The starting design is a 69-residue minibinder that lays two helices against a largely acidic face of the cell division protein SepF, from an unclassified Candidatus Altiarchaeales archaeon. Every structure and effect described here is predicted, and none rests on binding measurements.

Target: MGVLDIFSGGKPGREEEIDINEFLEGISHVDEDTAKAWVEVMKLERAEDVDSITSKLEANNIVVIDISPMLKNKEGIKKSVMELKKVCLEIDGDIGRVSSHQIIAVPEGMRVRKS

Starting binder: SLKQVKRLERRIPQVKRRIVEAERRARESGSERERREARAELVRLNRRLPRNIRMYPEAVPEARREAAQ

Predicted complex (target, then binder):
Amino acid sequence: MGVLDIFSGGKPGREEEIDINEFLEGISHVDEDTAKAWVEVMKLERAEDVDSITSKLEANNIVVIDISPMLKNKEGIKKSVMELKKVCLEIDGDIGRVSSHQIIAVPEGMRVRKS
Amino acid sequence: SLKQVKRLERRIPQVKRRIVEAERRARESGSERERREARAELVRLNRRLPRNIRMYPEAVPEARREAAQ
Repeated sequence: MGVLDIFSGGKPGREEEIDINEFLEGISHVDEDTAKAWVEVMKLERAEDVDSITSKLEANNIVVIDISPMLKNKEGIKKSVMELKKVCLEIDGDIGRVSSHQIIAVPEGMRVRKS
Repeated sequence: SLKQVKRLERRIPQVKRRIVEAERRARESGSERERREARAELVRLNRRLPRNIRMYPEAVPEARREAAQ
């Protein structure tokens, strides 16, 4: 079972295809100036992006990272994820896998738990 | 790497200051919630500080020299 192009992991013939983005439209108006912290959603496109992710974690933000741009560079992914793991260890945060191509890093005081 | 050492040279003094402040809050805050949060923070910081030093002794030159003697 692979990752779907849409939110759900359904197959033709059993599950209806749902475009979650249509459901989510119109709720993006939370006043950004009142946020205590961010959940940053970004892509890992090159090795230098680890520095940007690190800065966000050190500012106490959660980072959800899509590694699909680097799938052809398995050594680059391995190096980048190992560096992120070191950063999370340094700050007493955590890192975990969300899906086949997405990982999550969390800042100090948080842990990734799978229920 | 050199980036990690420089981050920690900047950060280790900050962690030490946070420990002192959390100790004060754990003793002196009037709110039990705040005292509980301060104690939890102390547990994390007291784990983080020696771990950072062991991982990157170059970030703490005095500790490095003392350990070598």

From the binder's first helix, Lys3, Arg7, Arg11 and Arg18 form salt bridges with the target's Asp51, Glu58, Glu90 and Glu108. From the second, Arg48 pairs with target Glu108, Arg47 and Arg51 pair with Asp92, and Asn52, Met55 and Tyr56 gather around Glu90. Each step mutates the baseline, the best binder so far.

Modeling suggests that, upon mutating arginine 48 to glutamine, the binder gains much affinity. In the second helix, the arginine lies against target Ile91 and pairs with Glu108; glutamine hydrogen-bonds to Glu108 and rests on Asp92. Binder Arg7 and Arg10 also gain salt bridges, to target Glu83 and Glu58, so the benefit may come from a resettled interface. This becomes the baseline.

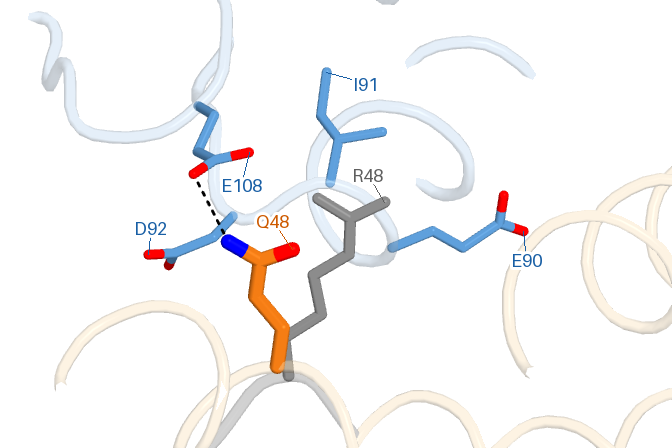
Arginine 48 to glutamine, old side chain gray and new orange, with target Glu90, Ile91, Asp92 and Glu108 in blue. Only one of the repeated predictions is pictured each time, with dashes for its possible hydrogen bonds; some don't hold up in repeat predictions, and the text doesn't count them.

Consider arginine 11 to tyrosine, which is predicted to worsen binding greatly. This first-helix arginine hydrogen-bonds to the backbone of target Glu90 and packs against Glu90 and Ile91. With tyrosine, no reliable bound arrangement emerges, and the mutation is dropped.

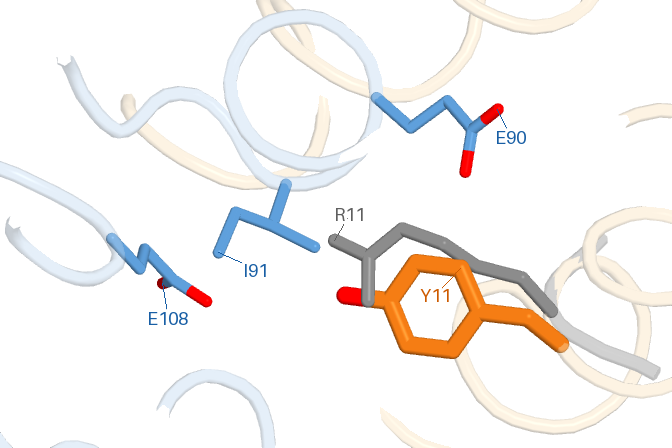
Arginine 11 to tyrosine, overlaid on the baseline pose, near target Glu90, Ile91 and Glu108.

Computationally, the binder carrying proline 57 to alanine binds more favorably than the baseline. Neither residue keeps contact with the target, and salt bridges to target Glu108 and Lys86 disappear elsewhere, so contacts do not explain the gain. Alanine may simply suit the second helix better. It is carried forward.

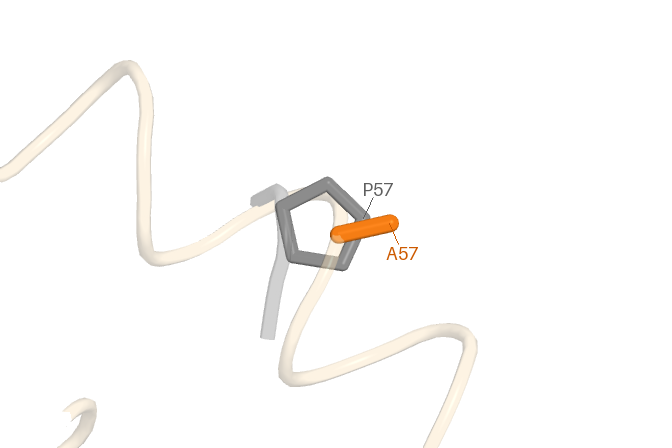
Proline 57 to alanine, with no target residue close enough to show.

If this new baseline acquires arginine 11 to tyrosine, the complex is expected to be less stable. The ring settles against target Glu58 and Ile91, but arginine's bond to the Glu90 backbone goes, as does binder Lys3's salt bridge to Asp51. The new packing apparently cannot compensate here, and arginine stays.

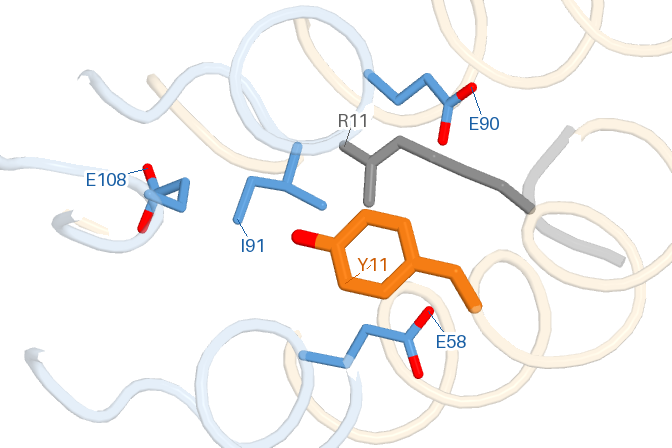
Arginine 11 to tyrosine beside target Glu58, Glu90, Ile91 and Glu108.

After leucine 8 to histidine, the modeled interface is far less stable. Both side chains pack from the first helix against target Glu90, but binder Arg11 loses its hold on that residue and Gln48 its bond to Glu108. The ring may be unsettling its neighbors. Leucine stays.

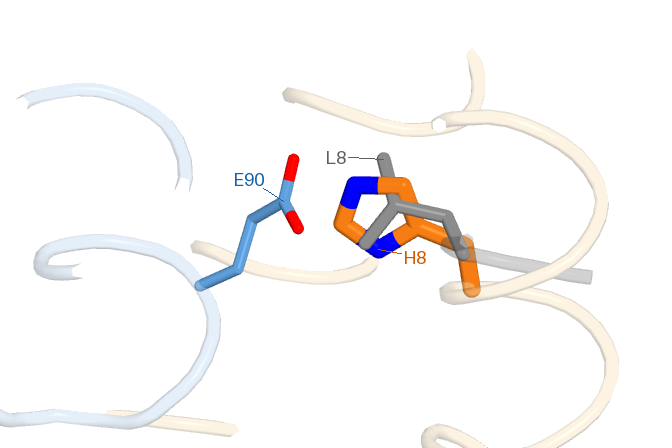
Leucine 8 to histidine beside target Glu90.

The next step combines arginine 11 to tyrosine, glutamine 14 to glutamate, glutamate 32 to arginine and glutamine 48 to arginine, and modeling suggests a gain in affinity. Tyr11 now hydrogen-bonds to target Glu58 and packs against Glu58, Glu90 and Ile91. Arg48 gives up glutamine's contacts with Asp92 but pairs with Glu108, lies on Ile91 and bonds to the Glu90 backbone, as Arg11 did. That handover may make tyrosine affordable, although no single mutation can be credited. Binder positions 14 and 32 make no lasting target contact. All four mutations enter the baseline.

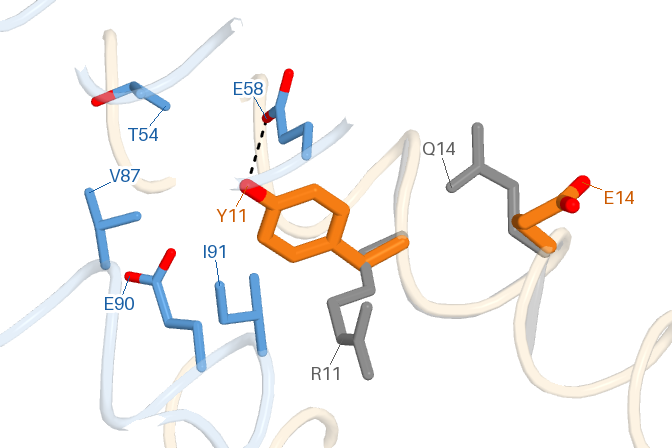
Arginine 11 to tyrosine and glutamine 14 to glutamate, with target Glu58, Glu90 and Ile91.

Consider lysine 3 to phenylalanine, which leaves predicted binding about the same. The first-helix salt bridge to target Asp51 vanishes, and the ring only grazes Glu83. Binder Ser1 and Gln4 gain hydrogen bonds to Glu83, perhaps offsetting the losses. The baseline is unchanged.

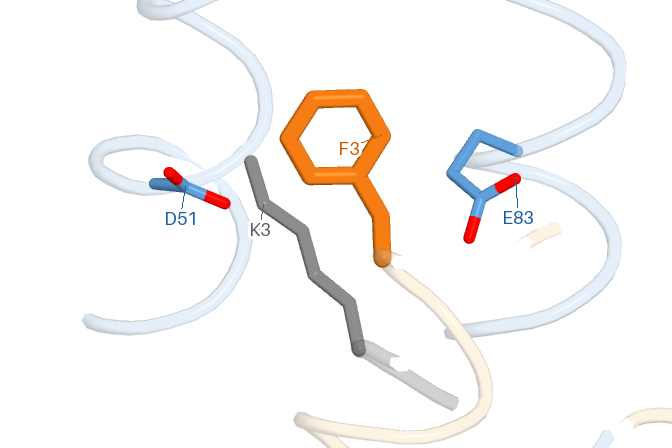
Lysine 3 to phenylalanine near target Asp51 and Glu83.

Computationally, the binder carrying arginine 7 to lysine, arginine 44 to glutamine, leucine 45 to phenylalanine and arginine 51 to tyrosine binds far less favorably. No dependable pose is found. In the baseline, Arg7 bridges target Glu83 and Glu90, and Arg51 pairs with Asp92 and bonds to the Leu89 backbone, while the other two only brush the target. Losing those arginines is a plausible cause, but it is not isolated. The set is discarded.

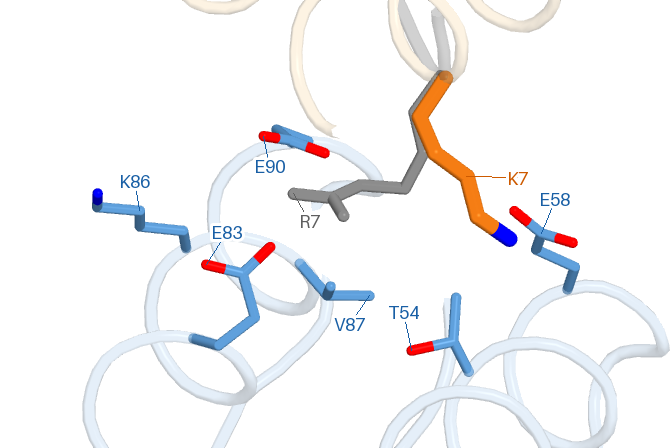
Arginine 7 to lysine, overlaid on the baseline pose, near target Glu83, Val87 and Glu90.

Assuming the binder acquires arginine 48 to asparagine, the predicted complex is less stable. Asparagine rests against target Asp92, giving up arginine's contacts with Glu90, Ile91 and Glu108. Being shorter than glutamine or arginine, it probably cannot reach Glu108. Arginine stays.

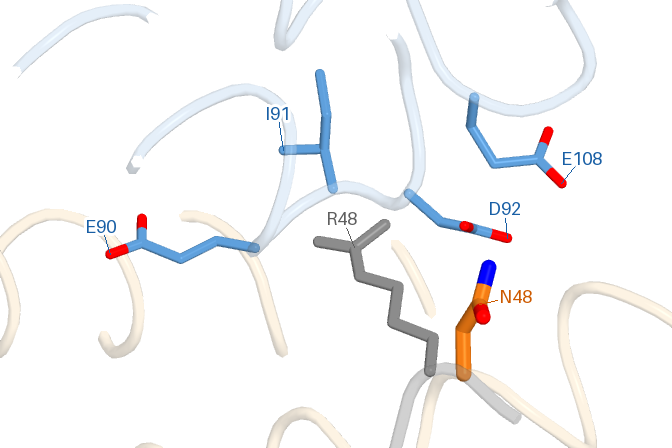
Arginine 48 to asparagine with target Glu90, Ile91, Asp92 and Glu108.

The modeled interface after arginine 18 to lysine is about as stable as before. Either side chain forms a salt bridge from the first helix to target Glu108, suggesting that a flexible positive group suffices. The baseline is retained.

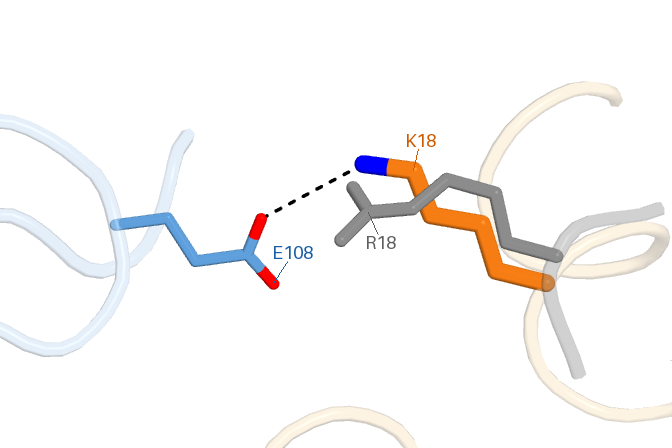
Arginine 18 to lysine beside target Glu108.

Modeling suggests that, upon mutating arginine 7 to alanine, leucine 8 to phenylalanine, tyrosine 11 to leucine and methionine 55 to phenylalanine, the binder loses much affinity. It finds no convincing placement. All four original residues touch target Glu90, and their replacements offer no charged or hydrogen-bonding side chains for this acidic site. Individual effects cannot be separated, and none of the mutations is kept.

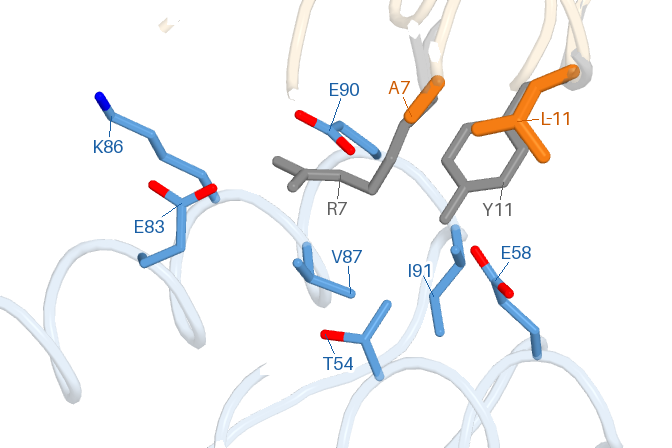
Tyrosine 11 to leucine and arginine 7 to alanine, overlaid on the baseline pose, near target Glu58, Glu83, Glu90 and Ile91.

Consider arginine 48 to glycine, which is expected to worsen binding greatly. Without a side chain, the position loses target Glu90, Ile91 and Glu108, and binder Tyr11 slips off Glu58 and Glu90. Position 48 thus appears to support Tyr11's contacts, and glycine may also loosen the helix. Arginine stays.

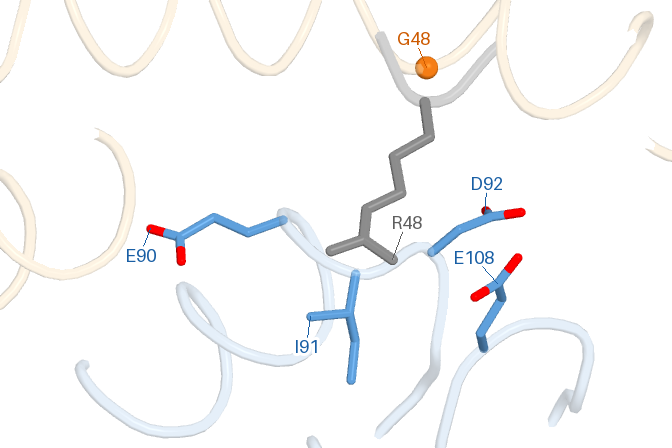
Arginine 48 to glycine with target Glu90, Ile91, Asp92 and Glu108.

Computationally, the binder carrying serine 1 to aspartate binds comparably to the baseline. The terminal serine scarcely reaches target Glu83. Aspartate forms a salt bridge with Lys86 but also brings its negative charge near Glu83, and these effects may cancel. Serine stays.

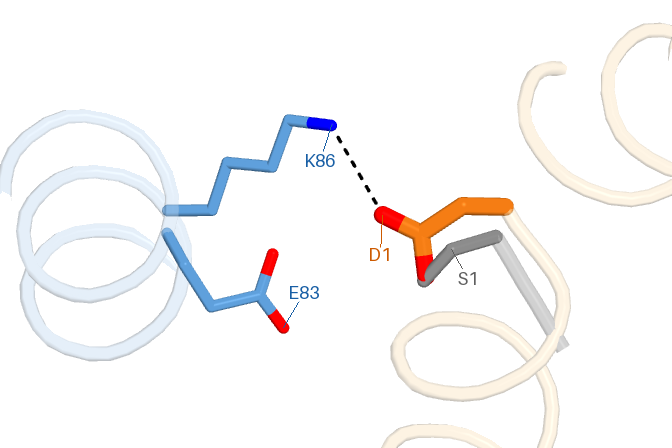
Serine 1 to aspartate near target Glu83 and Lys86.

If the binder acquires leucine 8 to methionine, the complex is predicted to be as stable as before. Flexible and nonpolar, methionine takes over the packing against target Glu90, while binder Gln4 comes to rest on Lys86. It is not adopted.

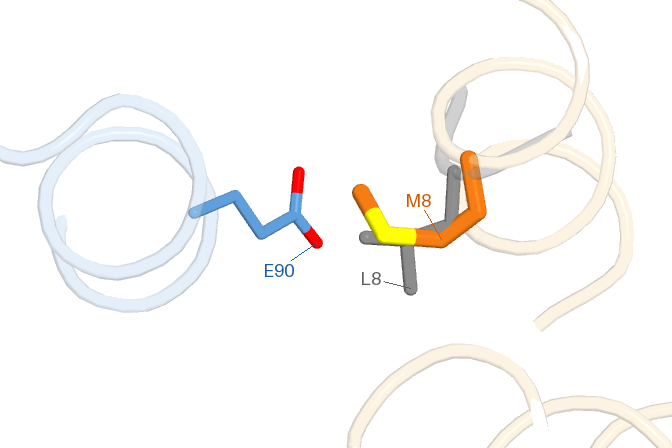
Leucine 8 to methionine beside target Glu90.

After leucine 8 to asparagine, the modeled interface is about equally stable. Asparagine keeps the packing and adds a hydrogen bond to target Glu90, but binder Gln4 loses its own bond there, apparently an even trade. Leucine stays.

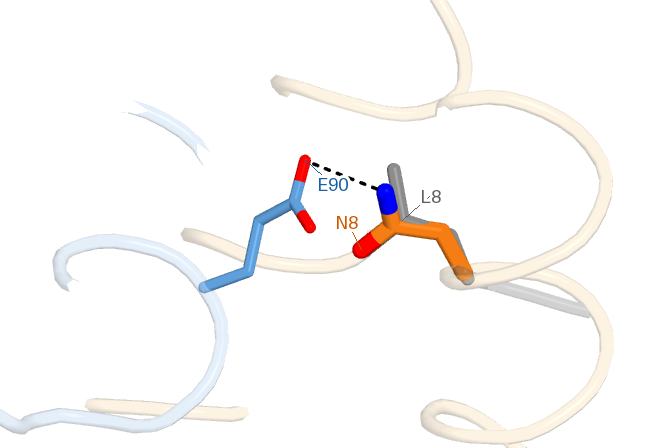
Leucine 8 to asparagine beside target Glu90.

Modeling suggests that, upon mutating leucine 8 to isoleucine, the binder retains its affinity. Packing against target Glu90 persists, and the baseline stands. The position seems to accept moderately sized, ring-free side chains, although histidine was tested on an earlier baseline.

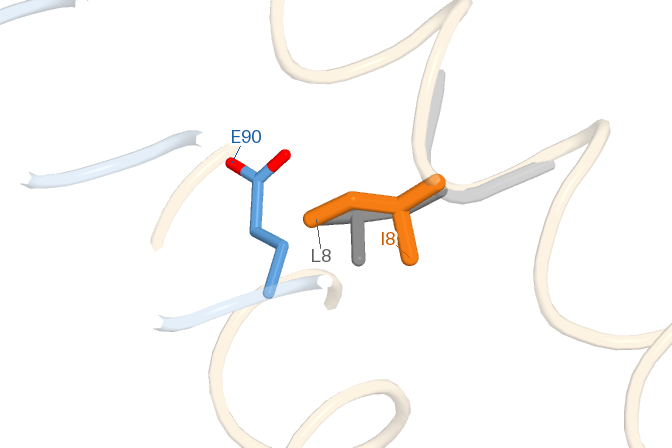
Leucine 8 to isoleucine beside target Glu90.

Consider arginine 10 to phenylalanine, tyrosine 11 to tryptophan, arginine 48 to tyrosine and glutamate 62 to tryptophan, which together greatly worsen predicted binding. Phe10 and Tyr48 replace salt bridges to target Glu58 and Glu108 with packing. Trp11 bonds to the Glu90 backbone instead of Glu58, and Trp62 loses a faint contact with Lys86. Trading charges for rings probably suits this acidic surface poorly, though no one mutation can be blamed. The set is rejected.

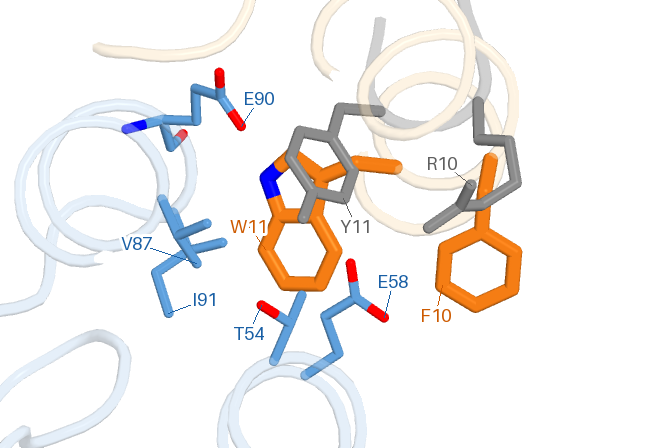
Tyrosine 11 to tryptophan and arginine 10 to phenylalanine, with target Glu58, Glu90 and Ile91.

The best design is therefore the sixth step's, predicted to bind far better than the start. It carries Tyr11, Glu14, Arg32 and Ala57, with the original Arg48 restored.

Final binder: SLKQVKRLERYIPEVKRRIVEAERRARESGSRRERREARAELVRLNRRLPRNIRMYAEAVPEARREAAQ

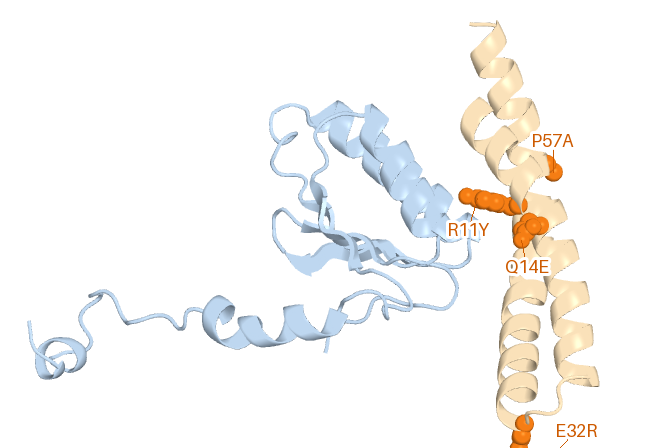
The final complex, target pale blue and binder pale orange, with side chains that differ from the start as orange spheres.

For this target, the predictions favor long, positive side chains around an acidic surface centered on its Glu90. Binder Arg7 spans target Glu83 and Glu90, Arg10 meets Glu58, Arg51 meets Asp92, and either arginine or lysine at 18 meets Glu108. Binder position 48 favors a long polar side chain that reaches Glu108: glutamine alongside Arg11, or arginine alongside Tyr11. Binder Asn52 and Met55 complete the contacts around Glu90, position 8 accepts leucine, isoleucine, methionine or asparagine, and positions 1 and 3 appear forgiving. The predictions disfavor short residues at 48, histidine at 8, tyrosine at 11 introduced alone beside Gln48, and replacing several charged or polar contacts at once with aromatic or nonpolar side chains.